# Side-chain preferences at the interface between a minibinder and a Halococcus PemK family protein

The starting design is a helical minibinder of 69 residues that lays its first two helices against a PemK family protein from Halococcus.

Target sequence: MTYQRGDVIWAVDPYRSGSNSRPWVLISNDSLPYADSEYIAMILTTKSHPGNRRLTASDWEYGGSPRTSYISPWTVGTIKHDQTRTVQGRLGVGVVEEVVGELESYIEAEESA

Starting design: HMTFEERVEEAQDELMVFVLETGSRELYNIFLRHYDELYERAEEIMSSGDISEDEAARRIFEEFISEYL

Predicted complex (target, then binder):
């Protein structure tokens, strides 16, 4: 597998017909059934919607964003490796764990009292 | 339907991808430092006619490479 968890990659947006590539952060691990050719990823955006996590320079292990960027923790897609174009950088484990936890909070069942 | 600003941003994203595809972290860091200048250049190119985002990105990529490589 060429990319790893935390990598910010450019790939086609599956939510938009005919769209150009855009950045996604990879959040999946090697237990994914097709991990050698697919990733689960969250979209990066320049929109500051409520719930988006703003990225700062310290969030990047390397690379960065030319414009203020955010992760949208509920905007999730499956990205095939052959649809990827390039890598922009890598986010640190801390911010990846944070946004994965945020996604989990939206989809986990509430415990019975 | 895209606004003018959205078209310029797409041209800049294509330029960014061209730079990233070189594999050079140094060139990408130079791109990040000069982003505002390159954005203004993209606006100039896009405002002069019916220029696609890809063509604008190619023109500013060629200028950028000539200046910094």
């Amino acid at each position: 597998m060429t990319y790893q968890r935390g990598d910010v990659i450019w790939a086609v947006d599956p939510y938009r017909s005919g769209s150009n590539s855009r950045p996604w952060v990879l959040i999946s691990n090697d237990s994914l059934p097709y991990a050698d050719s697919e990733y689960i990823a969250m979209i990066l955006t320049t929109k500051s919607h409520p719930g988006n996590r703003r990225l700062t320079a310290s969030d990047w292990e390397y690379g960065g964003s030319p414009r203020t960027s955010y992760i949208s923790p509920w905007t999730v897609g499956t990205i095939k490796h052959d649809q990827t174009r390039t890598v922009q950088g890598r986010l640190g484990v801390g911010v990846v764990e944070e946004v994965v936890g945020e996604l989990e909070s939206y989809i986990e069942a509430e415990e019975s009292a | 339907h895209m606004t003018f600003e959205e078209r310029v941003e797409e041209a800049q994203d294509e330029l960014m991808v061209f730079v990233l595809e070189t594999g050079s972290r140094e060139l990408y860091n130079i791109f990040l430092r000069h982003y505002d200048e390159l954005y203004e250049r993209a606006e100039e190119i896009m405002s002069s006619g019916d220029i696609s985002e890809d063509e604008a990105a190619r023109r500013i990529f060629e200028e950028f490479i000539s200046e910094y490589l």

Helix 1 lies mainly across target strands. Binder M16 and V17 cover target W10, while binder E14 and E21 form salt bridges with target R85. Helix 2 follows the target loop from Y62 to R67, meeting it with binder R25, Y28, F31, L32 and Y35.

Each step modifies the best design so far, called the baseline, and residues belong to the binder unless assigned to the target. All structures and effects on binding are computed, and none has been tested experimentally.

## 1. E9A/E10T/F31W

In the starting design, E9 grazes target R67, E10 hydrogen-bonds to target N20, and F31 rests on target P66. The variant's predicted affinity comes out far behind the baseline. W31 still meets the proline, but T10 lacks the hydrogen bond, and Y28 and L32 lose some packing. The larger ring may displace helix 2, although no substitution is isolated.

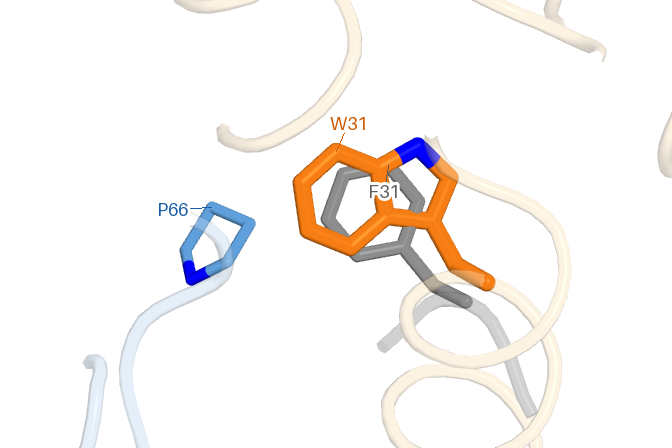
F31W beside target P66, with the old side chain gray, the new one orange and target residues blue. Dashes in these pictures mark polar contacts in a single prediction; the text follows the consensus of the predictions, so the two can differ.

## 2. Y28N

Y28 lies against target G63, G64 and Q88 and hydrogen-bonds to the backbone of target G64. Carrying Y28N, the binder is greatly impaired in modeled binding. N28 makes no lasting contact, and F31 and L32 also lose packing. Glycines leave the loop backbone exposed to a flat ring, and asparagine is probably too short to reach it.

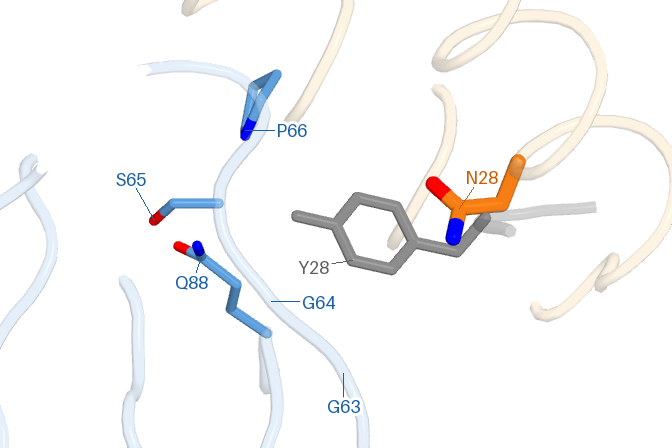
Y28N with target G63, G64 and Q88.

## 3. R25W

R25, early in helix 2, leans on target Y62. Predicted binding after R25W is better than that of the baseline, and the substitution is carried forward. W25 keeps target Y62 and adds target G63 and Q88, although Y28, F31 and L32 give up some packing. The broad indole plausibly covers this junction of loop and strand better than a flexible, charged chain.

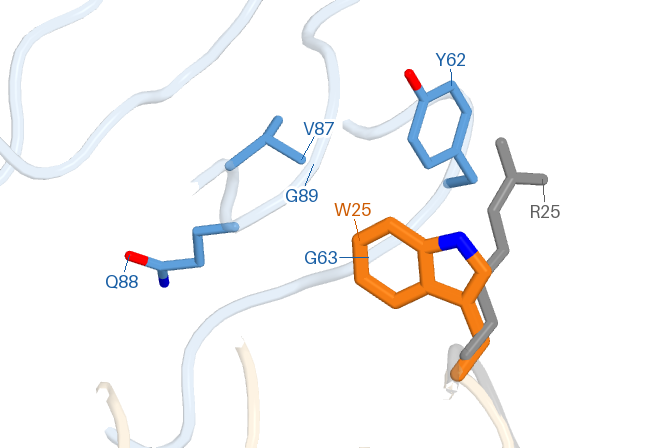
R25W with target Y62, G63, V87, Q88 and G89.

## 4. E10I/M16Q/V17I/S52T

E10 now only brushes target N20. M16 contacts target W10, P66 and Q88, V17 contacts target W10 and R85, and S52 occupies a loop off the interface. This variant's computed binding is stronger, and it becomes the baseline.

Q16 retains target W10 and P66 and hydrogen-bonds to target Q88, while the other positions gain no partners. The amide's hydrogen bond and the extra bulk of I17 may both help, but the credit cannot be divided.

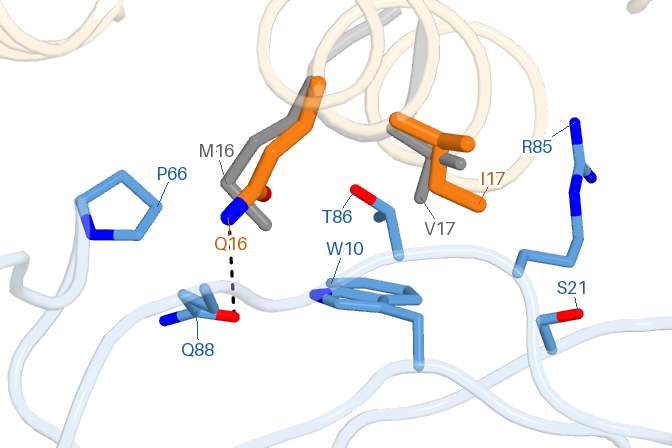
M16Q/V17I with target W10, P66, R85 and Q88.

## 5. E14I/Q16E/F18L

On helix 1, E14 pairs with target R85, Q16 hydrogen-bonds to target Q88, and F18 skims target R85. The prediction flags a large affinity loss, and the variant cannot be placed reliably on the target. Removing a salt bridge and putting a charge against target W10 and P66 are both plausible causes.

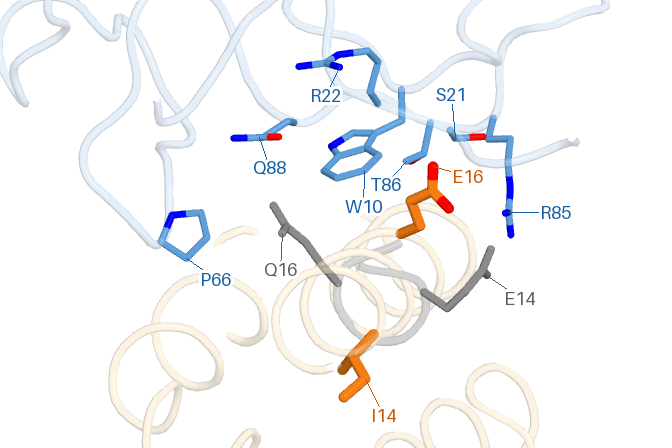
E14I/Q16E overlaid on the baseline pose, with target W10, P66, R85 and Q88.

## 6. E9K/E21Q/Y28L/Y35F

E9 lies just within reach of target R67, and E21 pairs with target R85. Y28 hydrogen-bonds to target G64, and Y35 to target R67. Predicted affinity falls far behind the baseline, with no dependable bound arrangement. The substitutions remove several polar anchors and bring a lysine near an arginine, any of which could contribute.

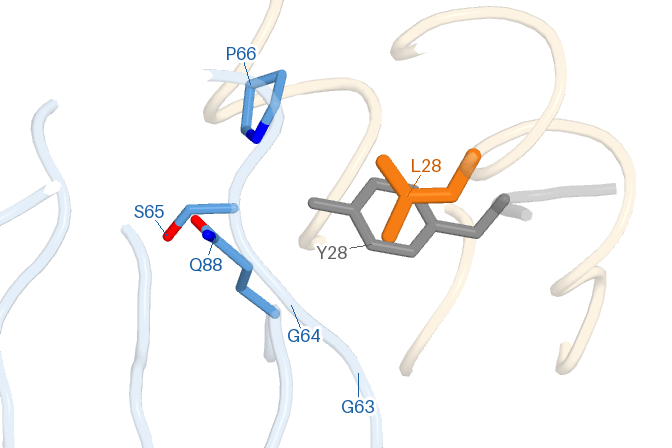
Y28L overlaid on the baseline pose, with target G63, G64 and Q88.

## 7. I17Y/L20Q/E21Q

I17 sits against target W10 and R85, L20 covers target T86, V87 and Q88, and E21 bridges to target R85. With these substitutions, the binder is severely impaired in predicted binding, and its placement is uncertain. Tyrosine may crowd the site, while the glutamines sacrifice a nonpolar surface and a charge.

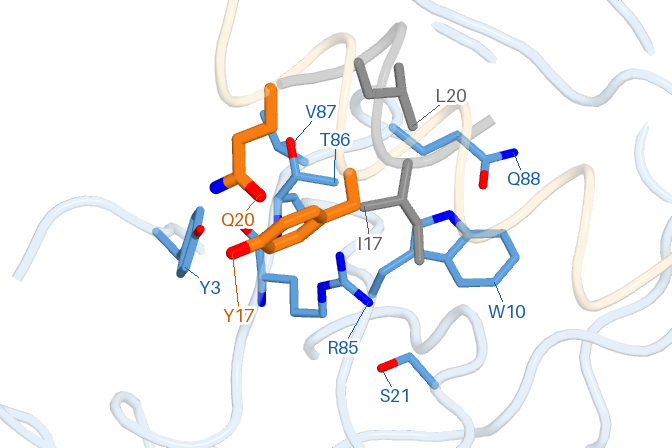
I17Y/L20Q overlaid on the baseline pose, with target W10 and R85 through Q88.

## 8. E21R

This step reverses the charge of E21, a salt-bridge partner of target R85. Modeled binding afterward is far worse than that of the baseline, and no reliable complex emerges. Because the substitution stands alone, it identifies position 21 as sensitive, most likely because attraction to the target arginine becomes repulsion.

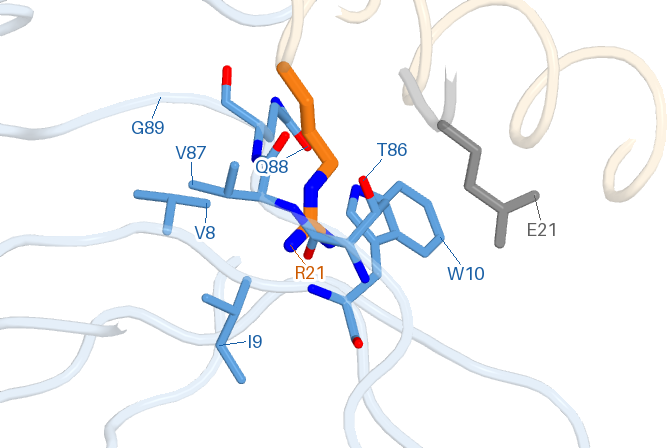
E21R overlaid on the baseline pose, with target W10, T86, V87 and Q88.

## 9. Y28N/L32I/S48A/R58E

Y28 engages target G63 and G64, and L32 touches target P66, whereas S48 in helix 2 and R58 in helix 3 have no regular target partner. The variant's expected binding is much weaker than the baseline's. I32 keeps the proline contact, but N28 disengages, and Q16 and Y35 lose their hydrogen bonds. Given step 2, Y28N is the likeliest cause.

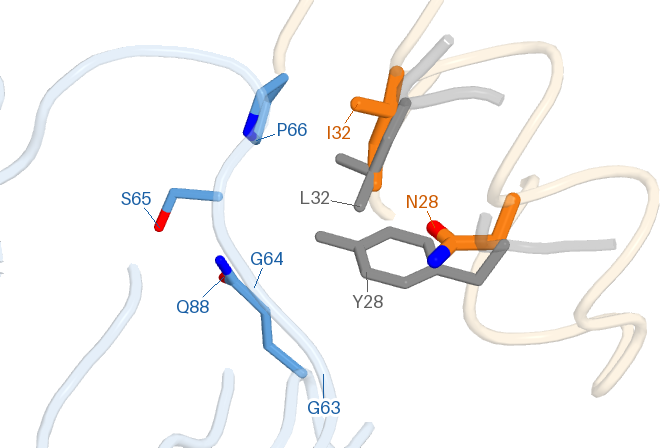
Y28N/L32I with target G63 through P66 and Q88.

## 10. I17V/Y28F/Y35R

I17 contacts target W10 and R85, Y28 bonds to the backbone of target G64, and Y35 lies on target P66 and R67. A large affinity loss is predicted, without a trustworthy pose. Phenylalanine lacks the hydroxyl available for hydrogen bonding, and R35 may repel target R67. Valine already served at position 17 in the starting design, so suspicion falls mainly on the tyrosine substitutions.

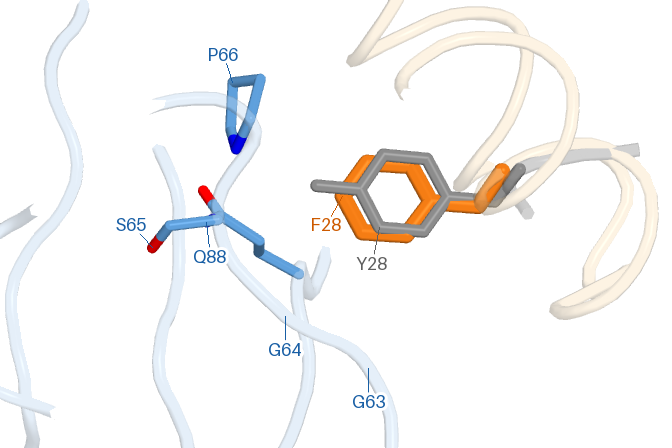
Y28F overlaid on the baseline pose, with target G63, G64 and Q88.

## 11. E9H/D13E/W25F/Y35S

E9 grazes target R67, and D13 touches target W10. W25 covers target Y62, G63 and Q88, while Y35 holds target P66 and R67. Predicted affinity comes out about even, and the baseline is retained.

E13 stays on target W10, and F25 keeps the tryptophan's partners while adding target V87 and G89. S35 loses target R67, but H9 and Q12 now hydrogen-bond to it. These gains may offset the missing tyrosine.

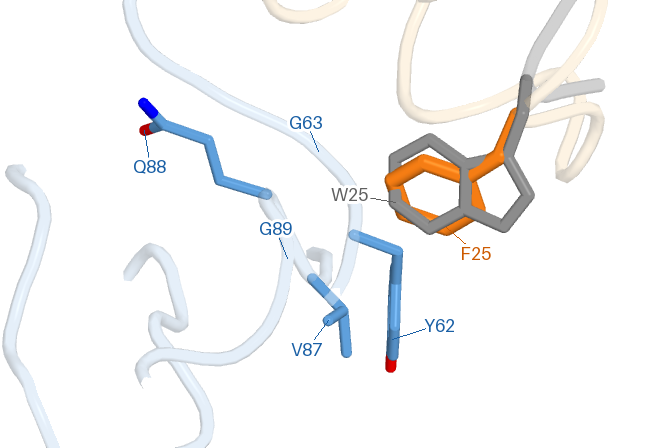
W25F with target Y62, G63, V87, Q88 and G89.

## 12. Q16F/E21Q/L32I/S66A

Q16 hydrogen-bonds to target Q88, E21 pairs with target R85, L32 meets target P66, and S66 in helix 3 is off the interface. Carrying these substitutions, the binder is impaired in computed binding. F16 lies against target W10, P66 and Q88 without the hydrogen bond, Q21 only brushes target R85 and T86, and W25 loses target Q88. The lost polar interactions probably contribute.

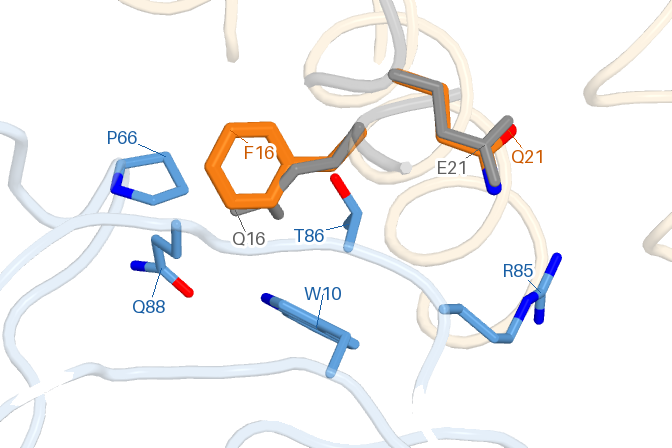
Q16F/E21Q with target W10, P66, R85, T86 and Q88.

## 13. Q16R/L20F/E21D/Y35E

Q16 sits among target W10, P66 and Q88. L20 and E21 follow the target strand from R85 to Q88, and Y35 engages target P66 and R67. Predicted binding after the change is far worse than the baseline's. No pose is secure enough to explain this, though R16 and F20 may be too bulky and D21 too short.

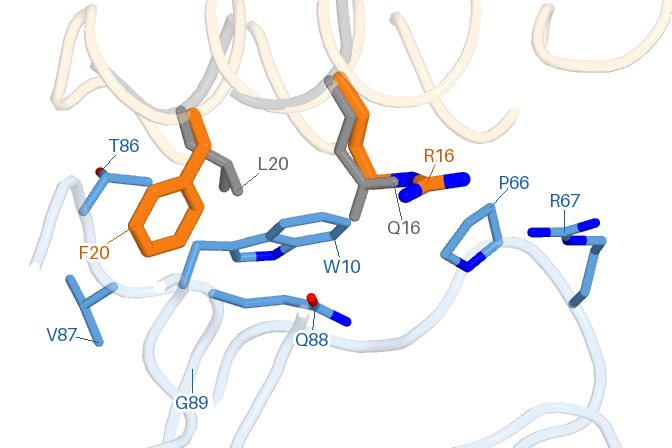
Q16R/L20F overlaid on the baseline pose, with target W10, P66, T86 and Q88.

## 14. N29G

N29, in helix 2, makes no persistent contact with the target. The variant's modeled binding is on par with that of the baseline, which stays in place. G29 is likewise unengaged, suggesting that this side chain matters little to the interface.

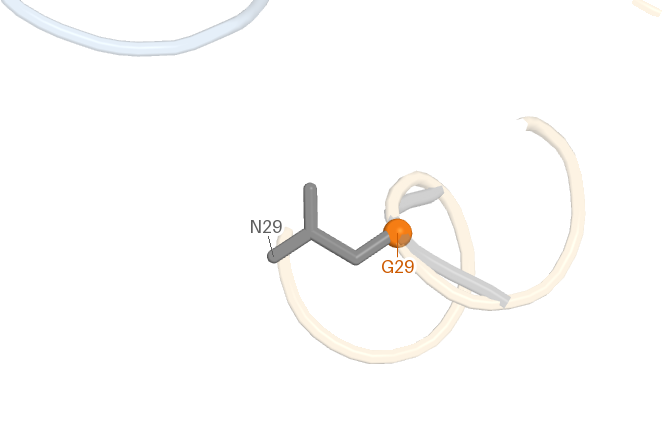
N29G, with no target residue near enough to be drawn.

## 15. Q16N/L20Y/E21F

Q16 bonds to target Q88, L20 rests along target T86 to Q88, and E21 pairs with target R85. The prediction points to a large loss of affinity and leaves the complex unresolved. A shorter amide may miss its partner, while the aromatic rings could crowd the strand and remove a useful charge.

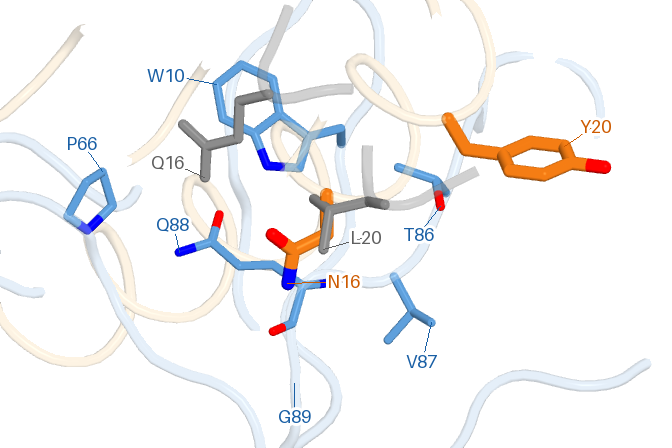
Q16N/L20Y overlaid on the baseline pose, with target W10, P66, T86 and Q88.

## 16. S24N/L32I/Y39R

L32 rests on target P66, while neither S24, in the loop before helix 2, nor Y39, within that helix, holds a target contact. Predicted affinity comes out ahead, and the variant becomes the baseline.

I32 remains on target P66 and F31 regains it, but N24 and R39 stay unengaged. The contacts explain little of the gain. A subtle adjustment of helix 2 is possible, and no single substitution can be credited.

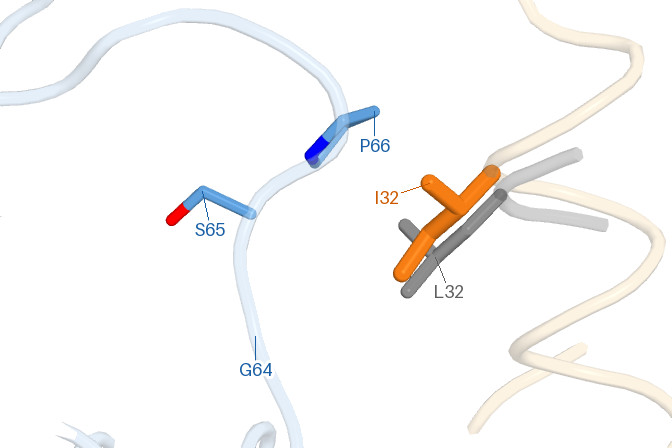
L32I with target G64, S65 and P66.

## 17. I10V/D13E/F18L/L20M

Along helix 1, I10 touches target N20, D13 touches target W10, F18 skims target R85, and L20 covers target T86 and Q88. So modified, the binder is greatly impaired in predicted binding and has no reliable placement. The cause is unclear for such conservative changes. D13E was tolerated in the combination of step 11, which tentatively implicates the others.

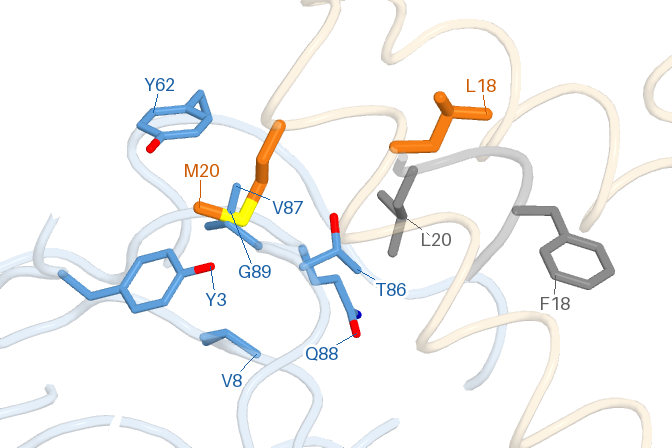
F18L/L20M overlaid on the baseline pose, with target Y62, T86, V87 and Q88.

## 18. I17F

I17 lies against target W10 and R85. Computed binding after I17F is worse than that of the baseline. F17 keeps both partners, but Q16 loses target W10 and P66, and E21 loses target T86. The ring probably props helix 1 away from the surface at its neighbors' expense.

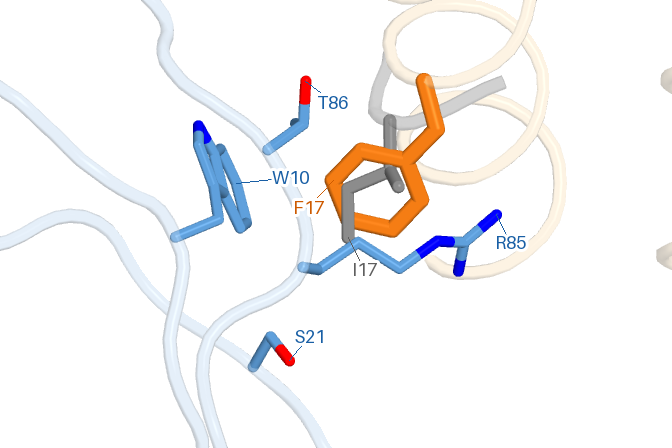
I17F with target W10, S21, R85 and T86.

## The final design and what the target favors

The best design is that of step 16, which carries E10I/M16Q/V17I/S24N/R25W/L32I/Y39R/S52T. It is predicted to bind far better than the starting design, and its interface is modeled with confidence.

Final design: HMTFEERVEIAQDELQIFVLETGNWELYNIFIRHYDELRERAEEIMSSGDITEDEAARRIFEEFISEYL

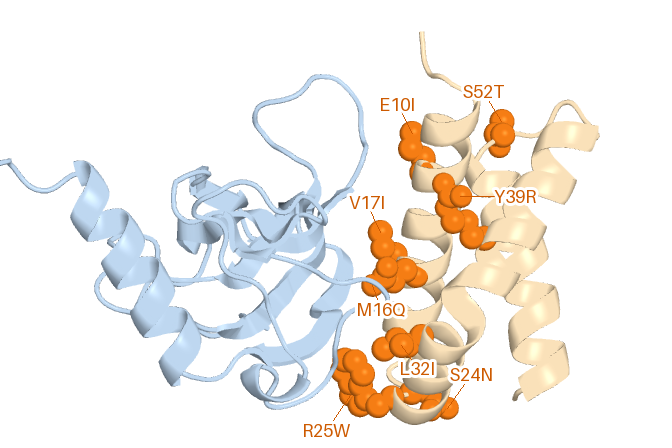
The final complex, with the target pale blue, the binder pale orange and side chains that differ from the start as orange spheres.

On helix 1, the predictions favor medium-sized side chains: glutamine at 16 against target W10 and P66, isoleucine at 17 against target W10 and R85, and leucine at 20 along target T86 and Q88. They also favor glutamates at 14 and 21, near target R85. The evidence for positions 14, 16 and 20 comes only from combined substitutions. Individual bonds also vary: the final model keeps the E14 salt bridge and has another from E9 to target R67, but lacks the Q16 hydrogen bond and shows E21 simply resting on target T86.

On helix 2, the predictions favor an aromatic ring at 25, either tryptophan or possibly phenylalanine, and tyrosine at 28 to reach the backbone of target G64. Nonpolar residues at 31 and 32 cover target P66. Tyrosine at 35 engages target R67, though other hydrogen-bond partners may compensate for its absence.

The clearest changes to avoid, each predicted to weaken binding on its own, are a positive side chain such as arginine at 21, a short polar one such as asparagine at 28, and a bulky ring at 17.